The target was 5-dehydro-2-deoxygluconokinase from Thalassoglobus neptunius, possibly a single domain of it: MSLRAAKEVKAHGGLVAIDTGSPKPGVEEILKLADIVNAPRKFAEQFLGESDIKKASRAIAEYGPKTVCVTDGENGAAMFAKGKTRFEPATTPPQVVDTNGAGDCFSGALIHGVLQKWSAERILRFCTVSAGIKCSRLGNDEALPSSEEIEQAISSGN

The starting design was a 63-residue minibinder: RRRRPFGIVLAIDRRRDDPDRIRLRAIAFDEDGNVLYDYDREASIDVPVAAIAALLRAARRFR

Predicted starting complex, target first:
Amino acid sequence: MSLRAAKEVKAHGGLVAIDTGSPKPGVEEILKLADIVNAPRKFAEQFLGESDIKKASRAIAEYGPKTVCVTDGENGAAMFAKGKTRFEPATTPPQVVDTNGAGDCFSGALIHGVLQKWSAERILRFCTVSAGIKCSRLGNDEALPSSEEIEQAISSGN
Amino acid sequence: RRRRPFGIVLAIDRRRDDPDRIRLRAIAFDEDGNVLYDYDREASIDVPVAAIAALLRAARRFR
């Protein structure tokens, strides 16, 4: 039942993006339906027995999704897309205030970049900067960076 | 109160009659497959990062 909406979207040529938590029975079927996956390293460890985020992103992509990120907090993130694995170090702000929601910012930037049809390199950088900006801010939705703020940070080398 | 593992599926469907519009659906579910949160809205294909992130935060925190 929980996969019906994803199957309908795929049948109509839409996109399915998955932000994983802990692996559960049946996660393989969800991965097979996904076009875009963002997973924390802990998911890769629990699901694959793999702590190398570059290897994990490639392994998850074997299930079908064409764009896979595996994140590792302050250690950065890996992305597998178009047969190539990329790594980007974390964008660490001068002051880390609140890491709550950094993963959601990463996923939001990832999905936005795929919708805009950016290169994998541009998407991954955009993701790490988005998460870093959120980490510098306390709070909930008003603390989420705008696309303009993210682009400005990238342009200034921050 | 007890935390339960859950997953979030974000489904993105393009409209045939307007290619600049999308249907954005976020579904949070528990380990048994019960739907805990189901957001379903139209949006621009240029949907901002903050809007997607807020949706994911809402779906993750819904109980």

The binder's first strand paired with the target's strand through backbone hydrogen bonds to L15, A17 and D19. Its helix lay along the target's helix around G108, I111 and H112, with arginines reaching the target's acidic D19, D104 and D141. All structures and binding effects described here were computed, not measured. Each variant carried replacements in the binder and was compared with the template, the best design up to that point.

## Variant 1: I45G+V49P+L56P

The binder's I45 made a backbone hydrogen bond to target Q116, while in the helix V49 packed against target residues including H112 and F126, and L56 against D104 and S107. The variant scored below the template and could not be placed reliably. Proline cannot donate a helical hydrogen bond, so the helix may have suffered, though no replacement was isolated.

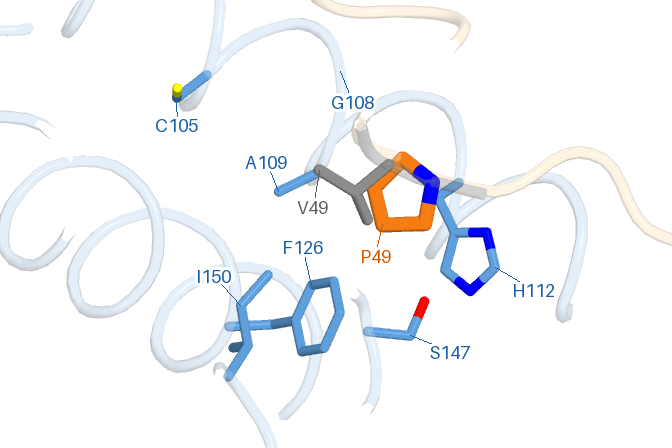
V49P near target A109, H112 and F126, with the old side chain gray, the new one orange and target residues blue. The close-ups each come from a single predicted structure, whose polar contacts are dashed; the text goes by what most predictions agree on, which may be fewer bonds.

## Variant 2: I8E+I52L+A53L

The binder's I8 paired with the backbone of target D19. In the helix, I52 rested on target G108, I111 and H112, and A53 on C105 and L144. The predicted effect was negative, and no trustworthy pose emerged. Either a glutamate near the target's aspartates or crowding beneath the helix could have been responsible.

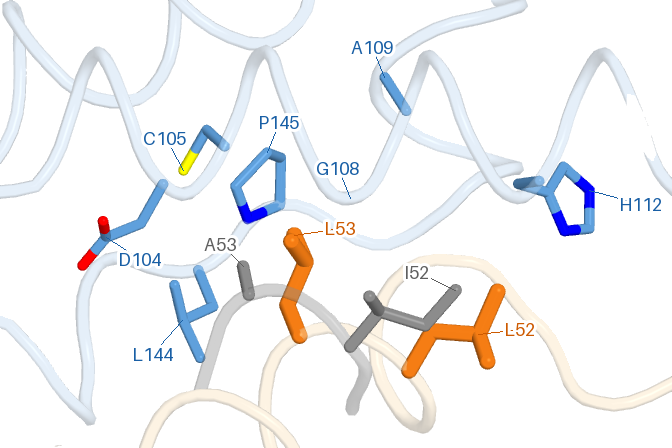
A53L and I52L with target C105, G108, H112 and L144.

## Variant 3: A11V+I52K+R61K

On the binder, A11 touched target V9, I52 sat against G108, I111 and H112, and R61 grazed N140. This was a poorer predicted binder, with an uncertain placement. Putting a charge on the largely nonpolar patch under position 52 was a plausible cost, but inseparable from the other changes.

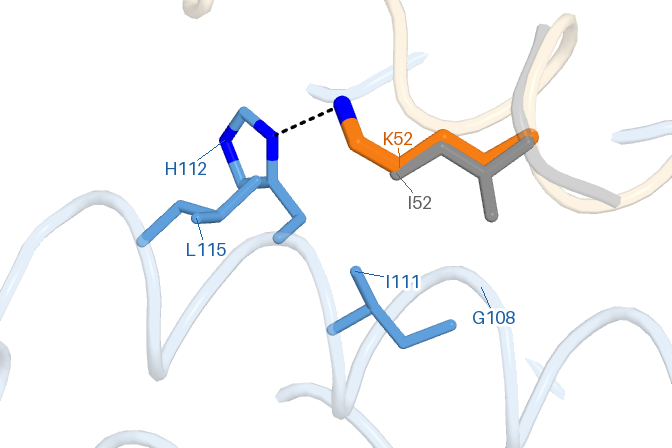
I52K beside target G108, I111, H112 and L115.

## Variant 4: I8K

The binder's I8 engaged target D19 through its backbone. With lysine there, predicted binding was essentially unchanged, and the starting design remained the template. K8 kept the pairing, packed against target D19 and formed a salt bridge with D104. However, binder R60 lost its bridge to D19 and some packing disappeared elsewhere, so gains and losses may have cancelled.

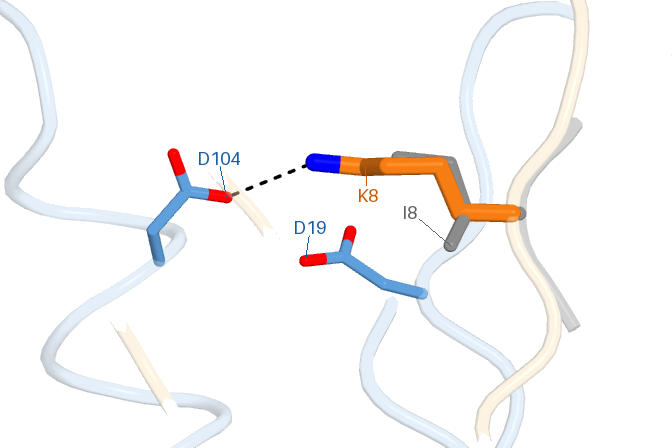
I8K with target D19 and D104.

## Variant 5: L56T

The binder's L56 lay against target D104 and S107. Threonine was predicted to weaken binding and left the pose unresolved. Being shorter, more polar and less suited to a helix, it probably gave up both packing and helical support.

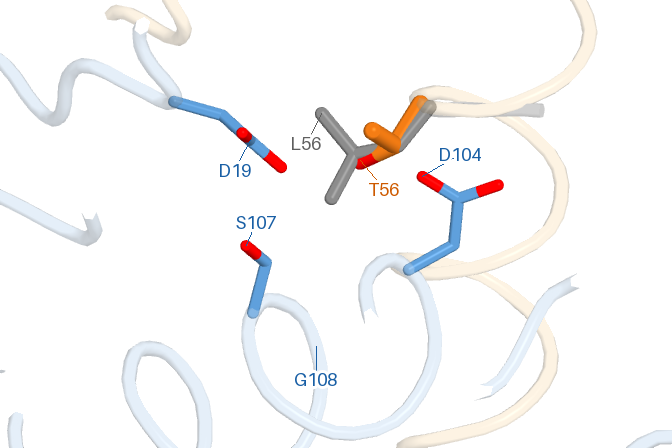
L56T near target D19, D104, S107 and G108.

## Variant 6: F6D

F6, in the binder's first strand, only brushed target G21. Aspartate was predicted to strengthen binding, and the variant became the template. D6 nestled against target G21, S22 and K24, hydrogen-bonding to S22, including its backbone, and forming a salt bridge with K24. This loop offered donors and a positive charge, which a carboxylate could apparently use better than a phenyl ring.

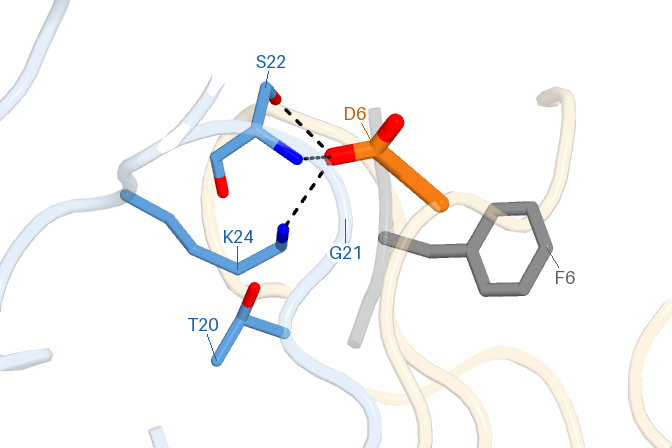
F6D at the target loop containing T20, G21, S22 and K24.

## Variant 7: D6Y

Tyrosine replaced the binder aspartate that held target G21, S22 and K24. The result scored below the template, so D6 stayed. Y6 packed against target M1 and K24 and hydrogen-bonded to the K24 backbone, but the S22 bonds and salt bridge were gone. With both aromatics trailing aspartate, this position seemed to prefer a compact, charged acceptor.

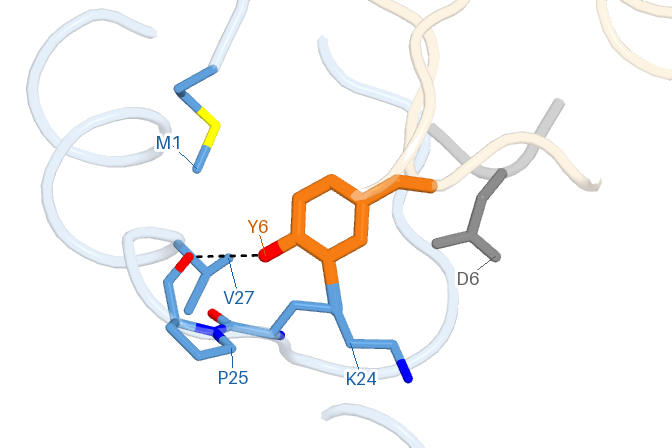
D6Y near target M1, K24, P25 and V27, with the old binder laid onto the new pose.

## Variant 8: I8G+R16N+R57Y

The binder's I8 paired with target D19, and its loop residue R16 hydrogen-bonded to target H12. In the helix, R57 contacted target D104, N140 and L144 and formed a salt bridge with D141. Together the replacements were predicted to diminish binding. G8 kept the backbone pairing, N16 had no persistent partner, and Y57 turned to target N100 and G101. A more flexible strand or the lost H12 contact may have mattered, as may binder R60 losing its bridge to target D19.

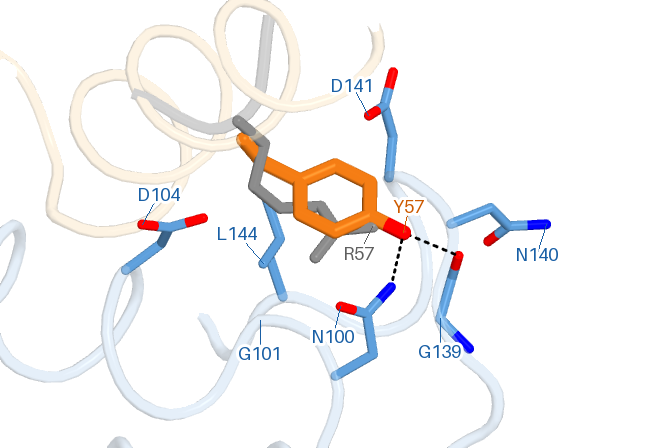
R57Y among target N100, G101, D104, N140 and D141.

## Variant 9: D13H+D30W+E31T

The binder's D13 touched target V9, while its loop residues D30 and E31 skimmed the region around target K24. The variant was a poorer predicted binder. H13 still met target V9 and T31 packed against K24, but W30 found no lasting contact. Binder D6 also lost its hydrogen bonds to target S22, an indirect change that might explain the decline.

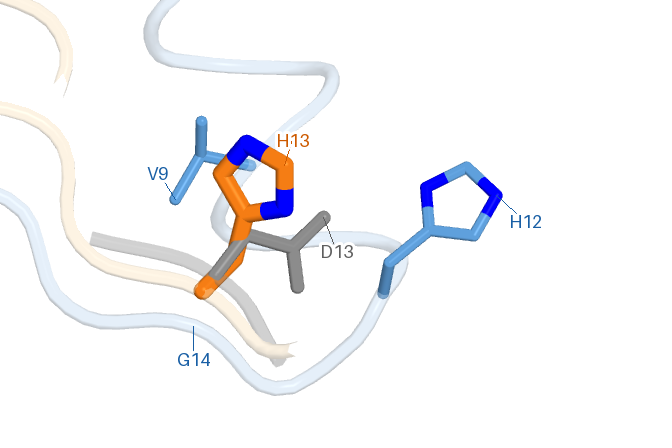
D13H beside target V9, H12 and G14.

## Variant 10: R60E

From the binder's helix, R60 formed salt bridges with target D19 and D104. Reversing the charge had a negative predicted effect. E60 lost those bridges and sat close to target D104, most likely exchanging attraction for repulsion.

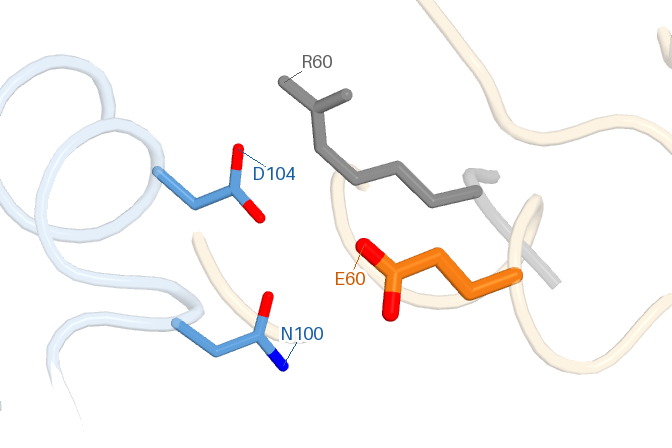
R60E near target N100 and D104, with the old binder laid onto the new pose.

## Variant 11: F29Y

F29, on the binder's second strand, packed against target M1 and K24. Adding a hydroxyl was predicted to weaken binding. Y29 retained only the K24 contact, and binder R57 and R61 lost their salt bridges to target D141. The hydroxyl found no hydrogen-bond partner on the target, though the local contacts did not explain those distant losses.

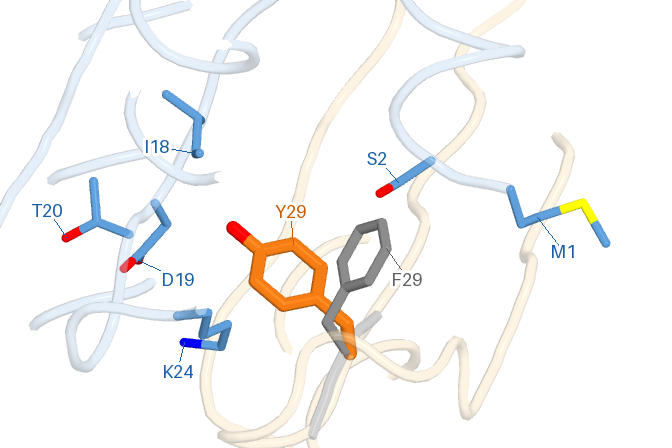
F29Y with target M1, S2, T20 and K24.

## Variant 12: V49A+R57Y+R61H

The binder's V49 packed against target A109, H112, F126, S147 and I150. R57 touched target D104, N140 and L144, and both it and R61 formed salt bridges with D141. The combination scored above the template and was carried forward.

A49 kept target H112 and F126, Y57 hydrogen-bonded to N100 and packed against G101 and N140, and H61 scarcely reached N100. Binder I45 also regained a backbone bond to target Q116. The helix may have settled more comfortably, and the D141 bridges appeared dispensable. R57Y had also been in variant 8, so no single replacement could take the credit.

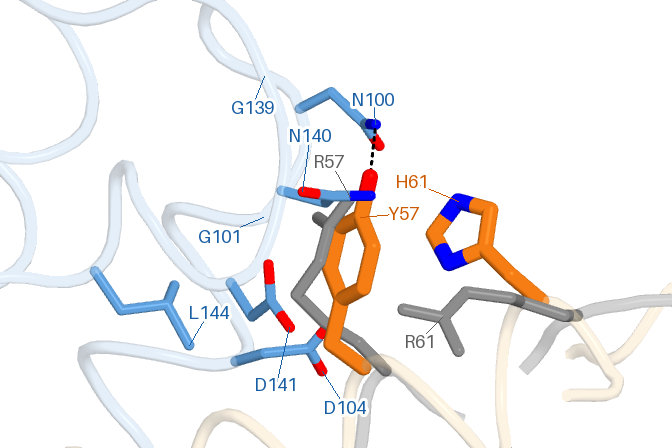
R57Y and R61H near target N100, G101, N140 and D141.

## Variant 13: L10Y

The binder's L10 paired with the backbone of target A17 and laid its side chain on I111. Tyrosine was predicted to diminish binding sharply. Y10 preserved those contacts and added packing with target A17, I18, D19 and S107. A large ring with a polar tip probably fitted badly between the target's strand and helix, however much it touched.

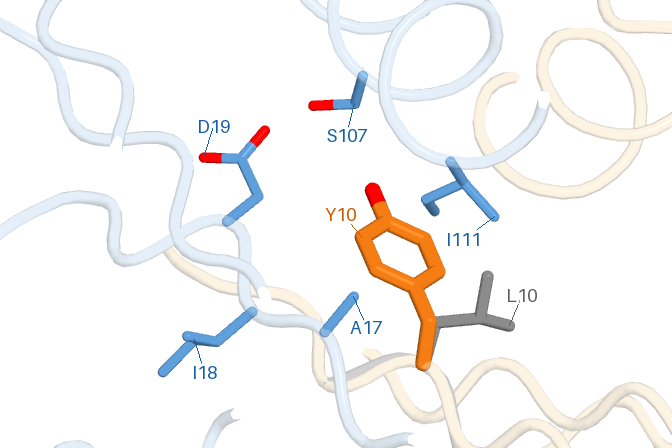
L10Y among target A17, I18, D19, S107 and I111.

## Variant 14: I12Y

Farther along the binder's strand, I12 paired with and packed against target L15. The tyrosine variant scored below the template. Y12 kept both interactions and also reached target L115, so the contacts offered no clear explanation. An aliphatic side chain may simply have suited this leucine-lined spot better.

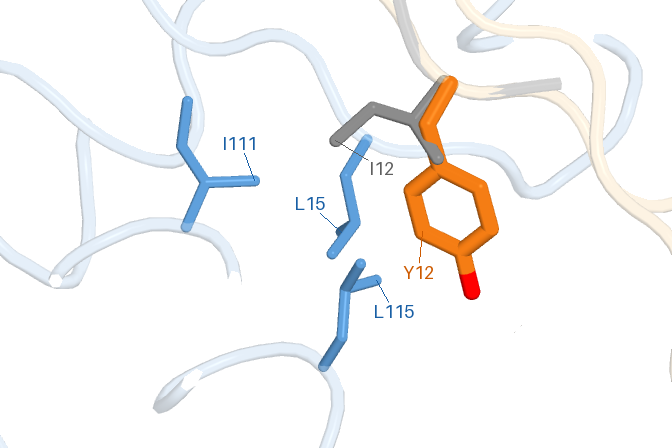
I12Y beside target L15, I111 and L115.

## Variant 15: A53L

The binder's A53 made only glancing contact with target D104, C105, G108 and L144. Leucine gave a far poorer predicted binder. L53 pressed against target C105, G108 and L144, while binder L56 lost contact with D104. The extra bulk probably wedged the helices apart, which could also have contributed in variant 2.

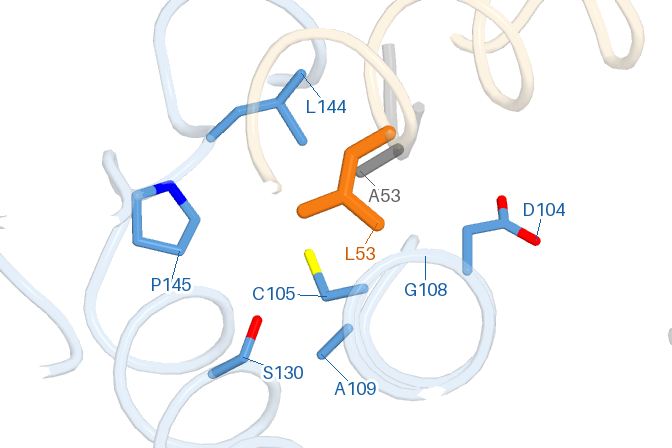
A53L against target D104, C105, G108 and L144.

## Variant 16: A11L

The binder's A11 touched only target V9. Leucine was predicted to boost binding, and this variant took over as the template. L11 packed against target A5, A6, V9 and V16, and binder D13 gained a hydrogen bond to target H12. This face of the strand apparently had nonpolar space that alanine left unfilled. Valine had been tried here only alongside other replacements, leaving its own effect unknown.

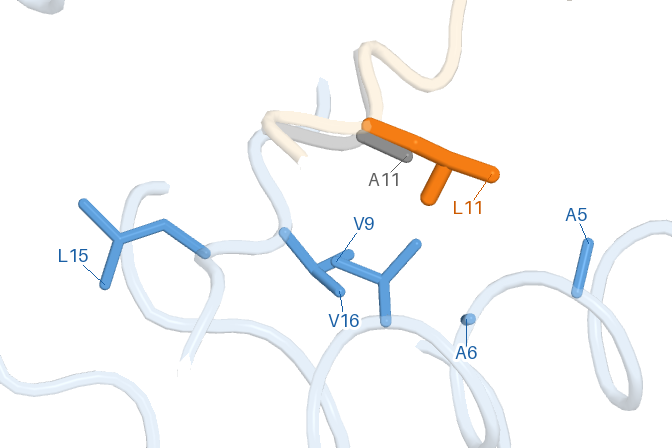
A11L with target A5, A6, V9 and V16.

## Variant 17: G7W

G7, in the binder's first strand, lay only loosely against target D19, T20, G21 and K24. The predicted effect of tryptophan was positive, and it was kept. W7 packed against target I18, T20, G21, S22, V27 and F43 and hydrogen-bonded to the S22 backbone. The indole probably filled a hydrophobic recess beyond glycine's reach while satisfying a polar group at its rim.

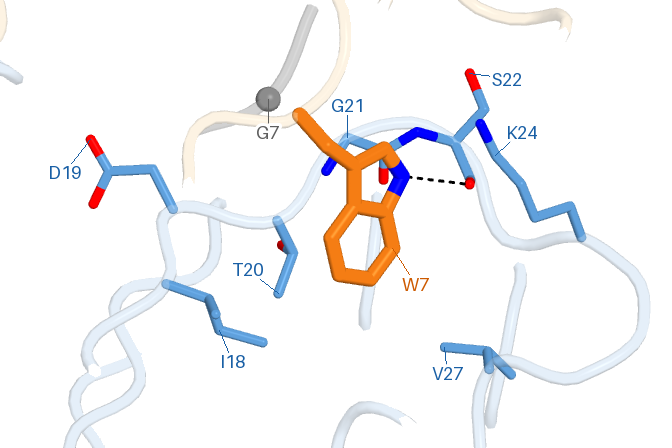
G7W among target I18, T20, G21, S22 and V27.

## The final design

Variant 17 was the best overall, carrying F6D+G7W+A11L+V49A+R57Y+R61H. It was a far better predicted binder than the starting design, with a confidently modelled interface.

Final sequence: RRRRPDWIVLLIDRRRDDPDRIRLRAIAFDEDGNVLYDYDREASIDVPAAAIAALLYAARHFR

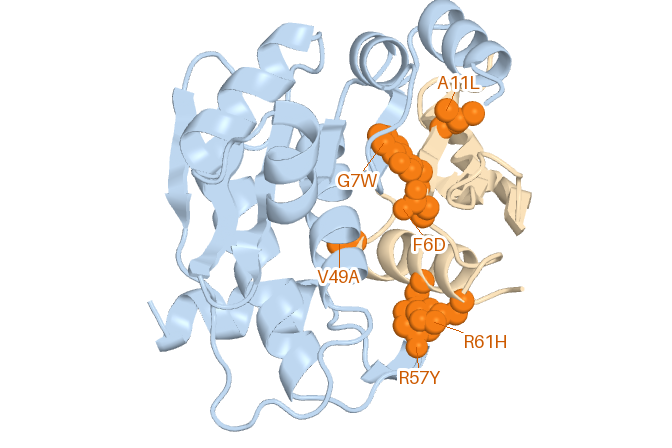
The whole final complex, with the target pale blue, the binder pale orange and side chains that differ from the start as orange spheres.

## What the target wanted

The predictions favored a binder strand paired with target L15, A17, D19 and G21, with side chains matched to the local space. Binder position 6 preferred aspartate to aromatics, and in the final model it kept its hydrogen bonds to target S22, though not the K24 salt bridge. Position 7 welcomed tryptophan toward target I18, V27 and F43, and position 11 leucine toward target A5, A6, V9 and V16. On the strand's other face, binder L10 and I12 were better left aliphatic, and position 8 tolerated lysine.

In the binder's helix, the predictions favored a small residue at 53, leucine at 56 and arginine at 60 facing target D19 and D104. I52 stayed on target G108, I111 and H112, although it was never varied alone. A49, Y57 and H61 were supported only as a set.

The changes to avoid were tyrosine at binder position 10 and bulk at 53 above all, then tyrosine at 6, 12 or 29, threonine at 56, a negative charge at 60 and probably prolines in the helix. Added contact improved predicted binding only where the target appeared to have room and suitable chemistry for it.